Engineer: The target is a cell wall hydrolase SleB domain-containing protein from Caudoviricetes: MFVEAILWLSLNVHHESRGEPFECQVAVAEVTMRRVDSSYYPSTVKDVVLQPKQFSWTIGKENPADHSIITFTDALAALEGYSNYLSGNTITSTELHYARKEVDNYWTRKMHKTYACGNHQFYDNGGRP

The starting minibinder is: MAEGLSEEERRAIARIYEMFLRLIPEEVKRFAKDPSPSNRRKIKFLMELFEEVVREHKKNFPDVDVNPLVREMEELIREFERR

Here is the predicted structure of the unmutated complex.
Amino acid sequence: MFVEAILWLSLNVHHESRGEPFECQVAVAEVTMRRVDSSYYPSTVKDVVLQPKQFSWTIGKENPADHSIITFTDALAALEGYSNYLSGNTITSTELHYARKEVDNYWTRKMHKTYACGNHQFYDNGGRP
Amino acid sequence: MAEGLSEEERRAIARIYEMFLRLIPEEVKRFAKDPSPSNRRKIKFLMELFEEVVREHKKNFPDVDVNPLVREMEELIREFERR
């Protein structure tokens, strides 16, 4: 169901990339969809977004689905990221991870830096999570 | 989709559906200006999504009239298909 996927994608874009350039918001949506398509992750947008320890904004919430916060920009970025992914004409390529550029930890040092925009650095790990 | 949701959640979803019904035609217009094979695939997806959102909206919120937005999209599709 496209509608449920777009609703959850919009919500994740809001929390993960608010204040970033539009292209970063689209890239976050693309990575979310790439996870859905990957055998290493759950097969729905909702379950990918709610996967434990993946998106900190979901921690400790009984009702994380507060759709009322979704802005016009969030919805537009989700639509573009979804359509980019389905069409194969994406900003990102194989990335399954991103972090803010100042983050320096075990996996950011191990994985390969690729696309970057605003304050986000995207990472590829050879197609693996 | 609306099953098991609070009244507040249902109203939020209705607002989002209406936002998509307004956004999708604008995205179709944008991609139609440069109808590469990739942009044509995006337009096809957007048309299918629009139809799904209309169906869900009518199913879940039958008292709200979205037909003006549907007619706007239908006119846009006819213009695009004539090019």

Analyst: Every structure and binding outcome here is a model's prediction, not a measurement.

Engineer: The first candidate changes binder A to M at position 12, K to P at 42 and E to D at 52. A12 touches target H67 and S68, K42 meets S83, N84 and S87, and E52 hydrogen-bonds to the backbone of F2 and V3. Where does it stand against the parent sequence?

Analyst: Far behind in predicted binding, with no reliable pose. Proline may disrupt the second helix, but the three effects can't be separated.

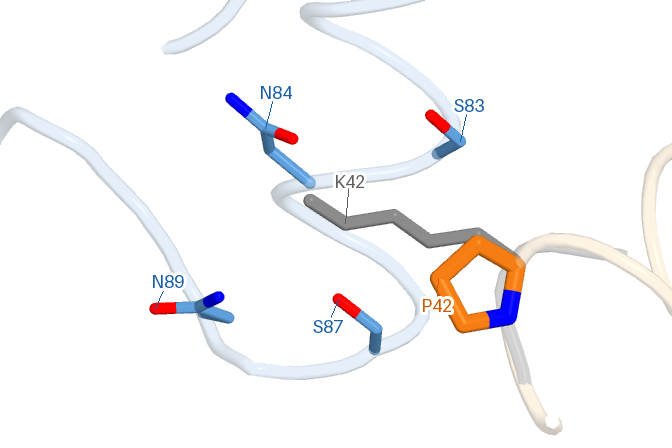
K to P at 42, overlaid on the parent's pose near S83, N84 and S87, with the old side chain gray, the new orange and target residues blue. Dashes in these pictures mark polar contacts in a single prediction; the text counts only contacts that most of the models share.

Engineer: Do F to M at 45 and E to K at 56 weaken or strengthen binding? F45 rests against target F2, Y82, S83 and L86, while E56 grazes M1 and V3.

Analyst: They greatly weaken predicted binding, leaving the placement uncertain. Flexible methionine may be a poor substitute for a ring in that largely hydrophobic patch, though the lysine could contribute.

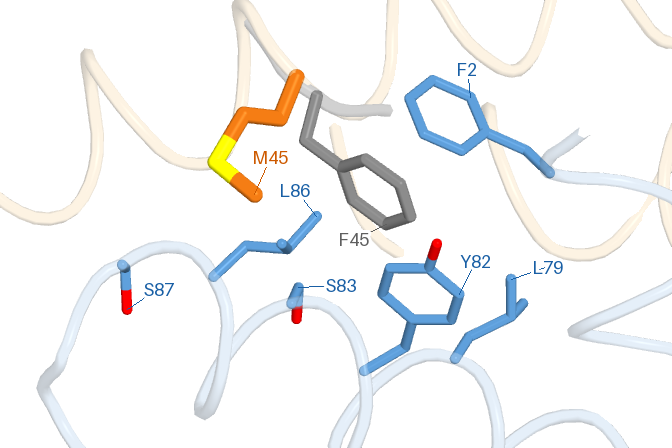
F to M at 45, overlaid on the parent's pose near F2, Y82 and L86.

Engineer: Should I prioritize E to I at 52 alone? Besides its hydrogen bonds, E52 lies against target M1, F2 and V3.

Analyst: No, predicted binding falls steeply, and no dependable pose emerges. Isoleucine's side chain can't accept hydrogen bonds from the target's exposed N-terminal backbone, which probably matters.

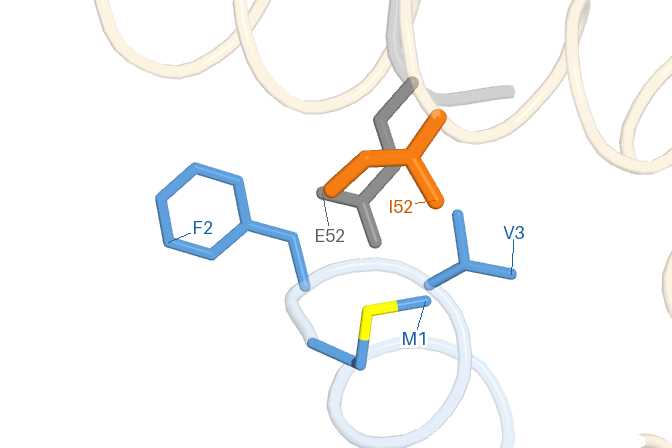
E to I at 52, overlaid on the parent's pose near M1, F2 and V3.

Engineer: How does I to R at 13 compare? The isoleucine only brushes target H67.

Analyst: It is predicted far ahead and becomes the parent sequence. R13 forms a salt bridge with target E4, and binder E48 now touches F2. The long, positive side chain seems to turn an underused position into a charge pair.

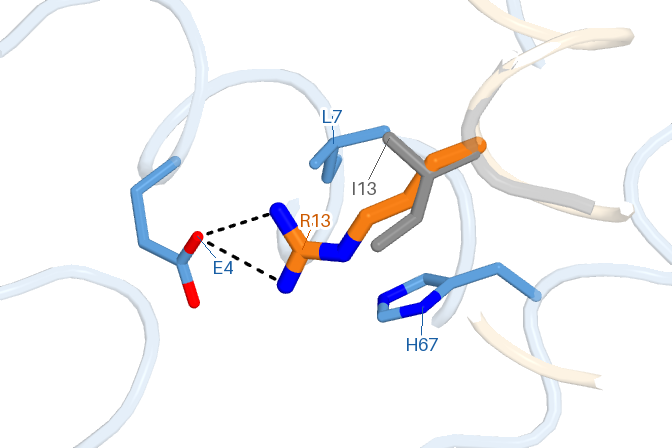
I to R at 13, with E4, L7 and H67.

Engineer: What do E to F at 9 and R to P at 13 do to binding? E9 has no stable contact, and R13 pairs with target E4.

Analyst: They weaken it sharply in the prediction, with no trustworthy pose. Proline can't make the salt bridge and may distort the first helix, though the phenylalanine isn't cleared.

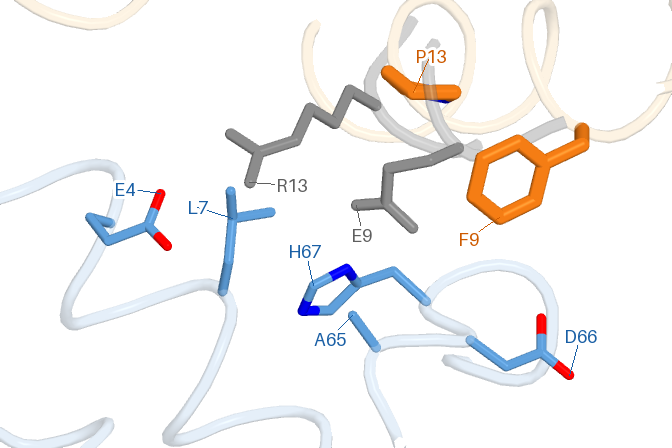
E to F at 9 and R to P at 13, overlaid on the parent's pose near E4 and H67.

Engineer: Are A to R at 12, Y to L at 17 and R to E at 22 worth making? The old residues touch target S68, V3 and, faintly, F72, respectively.

Analyst: No, expected binding drops a long way. R12 still meets S68, but L17 hardly reaches V3 and E22 has no lasting contact. Reduced cover over V3 is one possible cause.

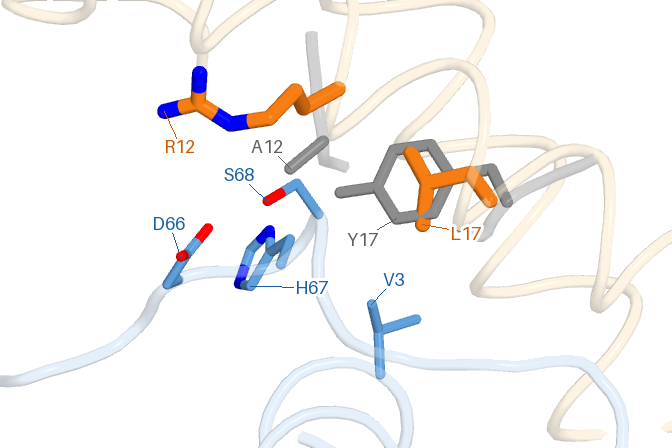
A to R at 12 and Y to L at 17, with V3 and S68.

Engineer: Where does E to R at 52 land? The glutamate still hydrogen-bonds to the backbone of target F2 and V3.

Analyst: Far behind, by prediction, without a settled pose. Arginine donates hydrogen bonds rather than accepting them, so this again suggests the site prefers an acceptor.

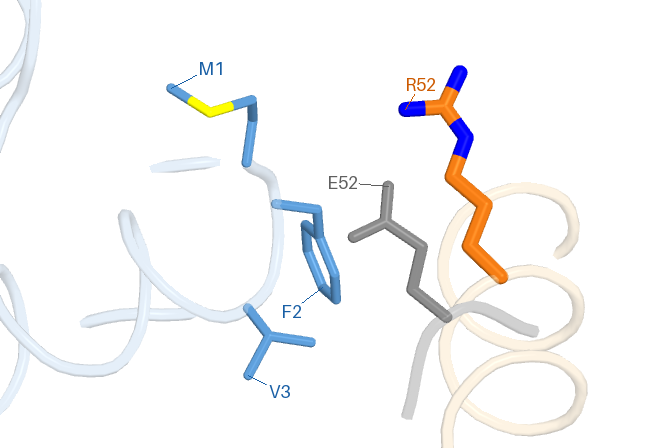
E to R at 52, with M1, F2 and V3.

Engineer: Is binding stronger or weaker with M to F at 19, L to A at 23 and L to R at 46? M19 covers target I70, T71 and F72, L23 covers F72, A75 and L79, and L46 skims L79.

Analyst: Much weaker, as modelled, and the pose is unresolved. Shrinking one hydrophobic side chain and charging another may spoil the packing around L79.

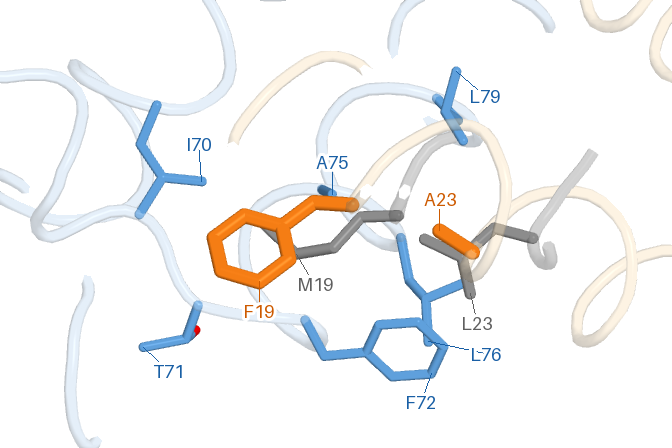
M to F at 19 and L to A at 23, with F72, A75 and L79.

Engineer: Should I favor L to M at 46 with E to N at 48? L46 is marginal against target L79, and E48 touches F2.

Analyst: No, predicted binding falls. M46 packs against L79, N48 keeps F2, and binder V53 gains V3, so the contacts don't explain the decline.

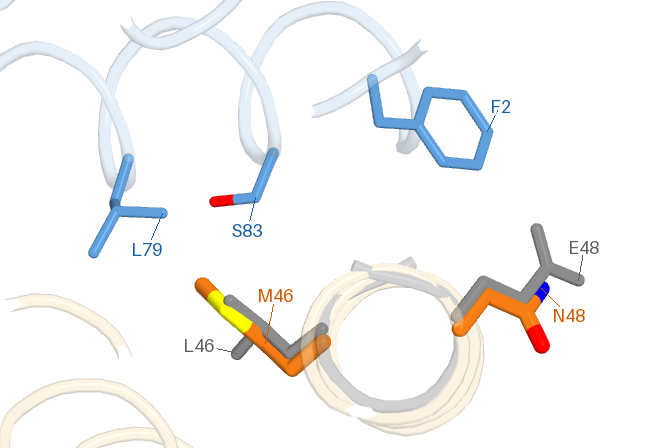
L to M at 46 and E to N at 48, with F2 and L79.

Engineer: Where do E to D at 27, R to D at 41 and L to Y at 46 leave us? E27 touches target L76 near the like-charged E80, R41 hydrogen-bonds to S87's backbone, and L46 grazes L79.

Analyst: Far behind in the prediction. Y46 reaches L79 and S83, but D27 loses L76 while staying near E80, and D41 loses the hydrogen bond. The aspartates plausibly outweigh any extra packing.

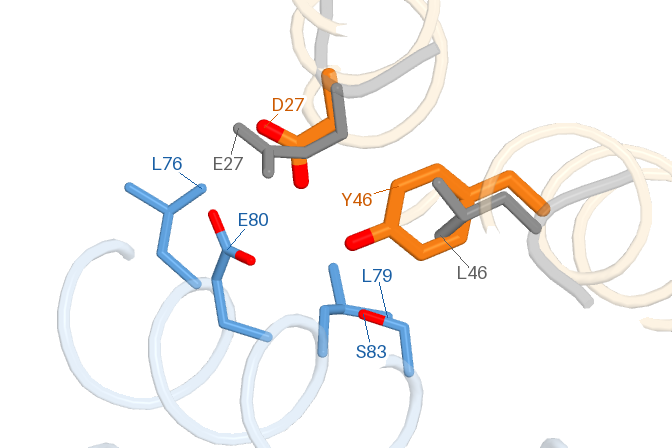
E to D at 27 and L to Y at 46, with L76, L79, E80 and S83.

Engineer: Does L to Y at 46 with E to Q at 27 weaken or strengthen binding? They replace that same light L79 contact and the acid beside target E80.

Analyst: Predicted binding strengthens, making this the parent sequence. Y46 packs against L79 and S83 and hydrogen-bonds to both, while Q27 only brushes L76 and E80. Fuller packing and relief of charge repulsion could each help.

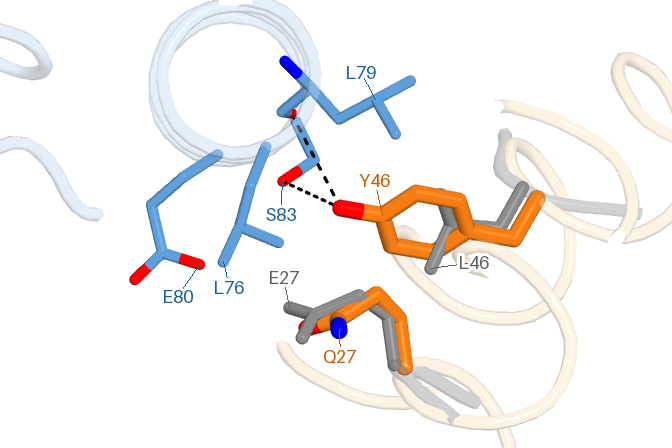
L to Y at 46 and E to Q at 27, with L79, E80 and S83.

Engineer: Would you prioritize L to V at 23 with E to F at 26? L23 touches target F72, A75, L76 and L79, while E26 has no regular partner.

Analyst: No, computed binding falls heavily. V23 keeps those partners and F26 adds F72 and L76, but binder A12, I16 and R41 each lose a contact. The new ring may shift the binder's seating.

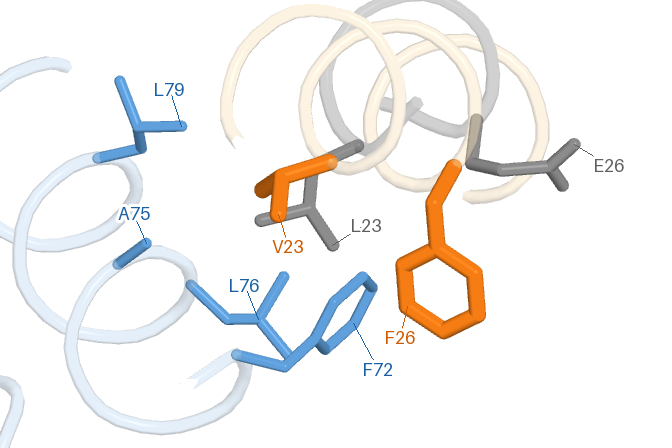
L to V at 23 and E to F at 26, with F72 and L76.

Engineer: How does L to V at 23 compare when joined by I to A at 16 and M to I at 47? L23 covers that same patch, I16 meets target L7, H67 and I70, and M47 has no steady contact.

Analyst: It is predicted to trail the parent sequence. A16 barely reaches L7, V23 loses A75, and I47 stays uninvolved. Lost hydrophobic bulk at 16 is a likely contributor.

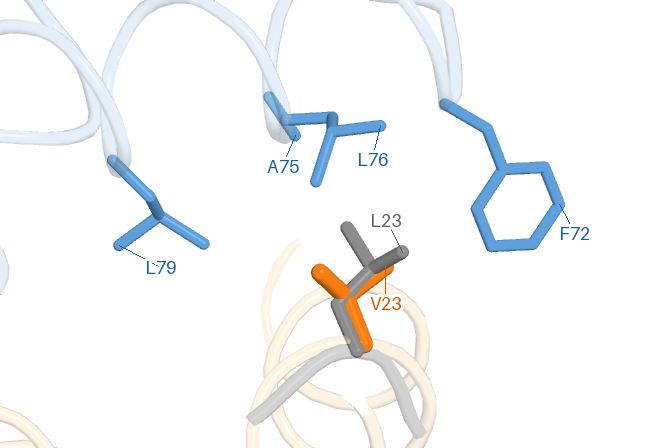
L to V at 23, with F72, A75, L76 and L79.

Engineer: What happens to binding with A to E at 12, R to K at 15 and E to D at 52? A12 touches target H67 and S68, R15 hydrogen-bonds to the backbone of S68 and I70, and E52 to that of F2 and V3.

Analyst: It stays about steady in the prediction, so the parent sequence remains. E12 keeps S68, K15 disengages, and the R13 salt bridge disappears, losses that don't account for the level result. D52 still hydrogen-bonds to F2, perhaps preserving the essential acceptor.

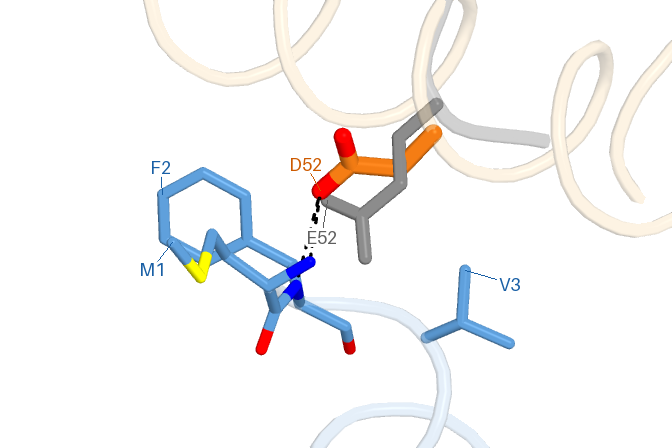
E to D at 52, with M1, F2 and V3.

Engineer: Should K to A at 42 with Y to F at 46 be a priority? K42 touches target S83 and S87 and hydrogen-bonds to N84, while Y46 hydrogen-bonds to L79 and S83.

Analyst: No, expected binding drops. A42 loses its contacts, F46 keeps only S83 packing, and binder S38 and R41 release S87. This polar stretch seems to need polar partners, though neither change is isolated.

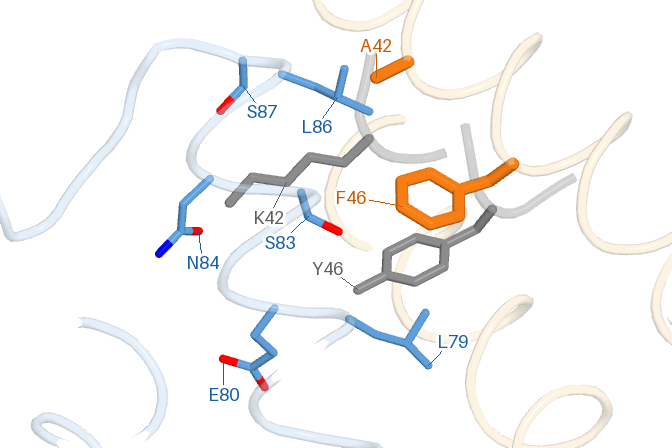
K to A at 42 and Y to F at 46, with S83, N84 and S87.

Engineer: Where do E to M at 18, L to V at 23 and S to T at 36 stand? Only L23 has steady contacts, with target F72, A75, L76 and L79.

Analyst: Ahead in predicted binding, so all three enter the parent sequence. V23 keeps only F72, M18 and T36 make no stable contact, and Y46 loses its hydrogen bonds. The contacts don't explain the gain, and valine also appears in two poorer candidates.

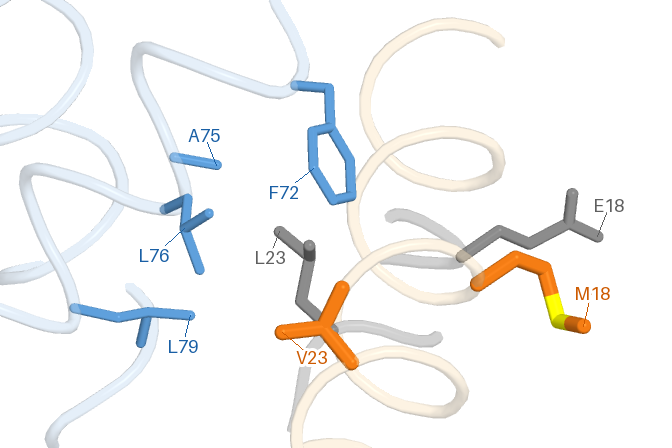
L to V at 23 and E to M at 18, with F72 and L79.

Engineer: Do L to F at 49, E to I at 52 and V to I at 53 strengthen binding? L49 touches target F2 and V3, E52 bonds to their backbone, and V53 skims V3.

Analyst: They are predicted to weaken it. F49 adds I6 and L79, and I53 packs against V3, but I52 makes no hydrogen bonds and binder F45 and E48 lose F2. Extra hydrophobic contact apparently doesn't replace the acid.

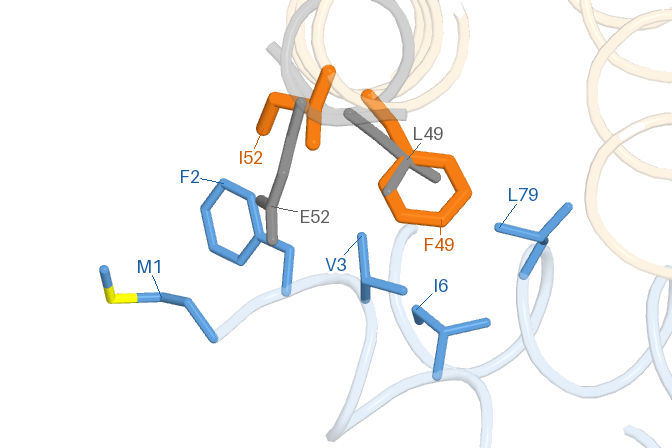
L to F at 49 and E to I at 52, with F2, V3, I6 and L79.

Engineer: Should I prioritize I to F at 24, F to I at 45 and V to F at 53? I24 has no consistent contact, F45 meets target F2, L79, Y82, S83 and L86, and V53 grazes V3.

Analyst: There's no particular reason to, as predicted binding is about unchanged, and the parent sequence stays. I45 gives up F2 and L79, and the R13 salt bridge goes. F24 picks up L79 and F53 covers V3 and I6, which may compensate.

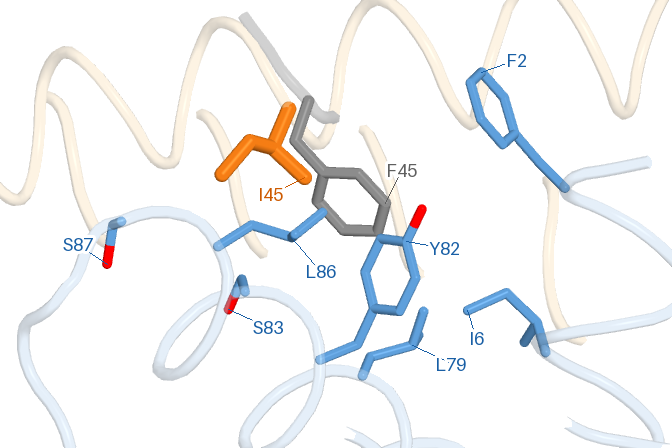
F to I at 45, with F2, L79, Y82 and L86.

Engineer: How do R to L at 13, E to L at 48 and E to K at 52 compare? R13 pairs with target E4, E48 touches F2, and E52 bonds to the N-terminal backbone.

Analyst: Far behind, as computed. L13 touches V3 instead, L48 disengages, and K52 merely rests against F2. Losing both the salt bridge and the backbone hydrogen bonds probably contributes.

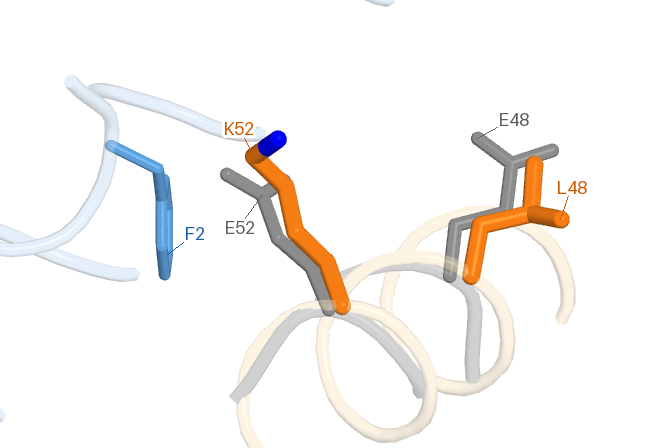
E to K at 52 and E to L at 48 near F2, with the old binder overlaid on the new pose.

Engineer: Which design is best overall?

Analyst: The one carrying R13, M18, V23, Q27, T36 and Y46, predicted to bind far better than the start: MAEGLSEEERRARARIYMMFLRVIPEQVKRFAKDPTPSNRRKIKFYMELFEEVVREHKKNFPDVDVNPLVREMEELIREFERR

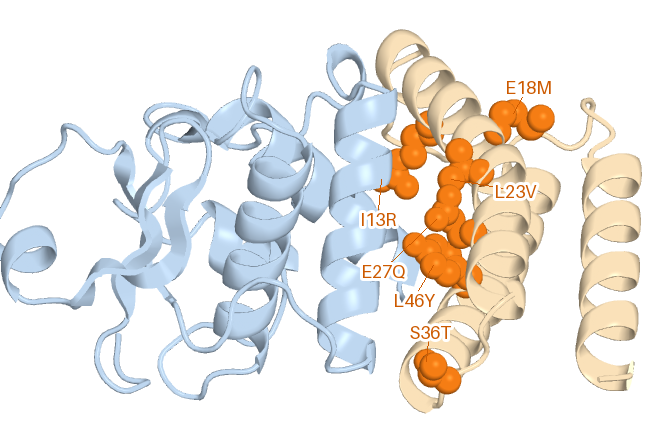
The final complex, with the target pale blue, the binder pale orange and side chains differing from the start as orange spheres.

Engineer: What does this target want from a binder?

Analyst: The predictions favor an acid at binder position 52, accepting hydrogen bonds from the target's N-terminal backbone, and arginine at 13 facing E4, although some candidates hold level without that bridge. Single changes support both choices.

With less direct evidence, they favor substantial hydrophobic side chains at 16, 19, 20, 45 and 49 over target F2, V3, I6, L7, F72 and L79, and tyrosines at 17 and 46. At the polar edge, R41 and K42 suit target S87 and N84, while R30 pairs with E80 and position 27 is neutral.

They disfavor helix prolines, hydrophobic or positive residues at 52, and bulk added just to gain contacts.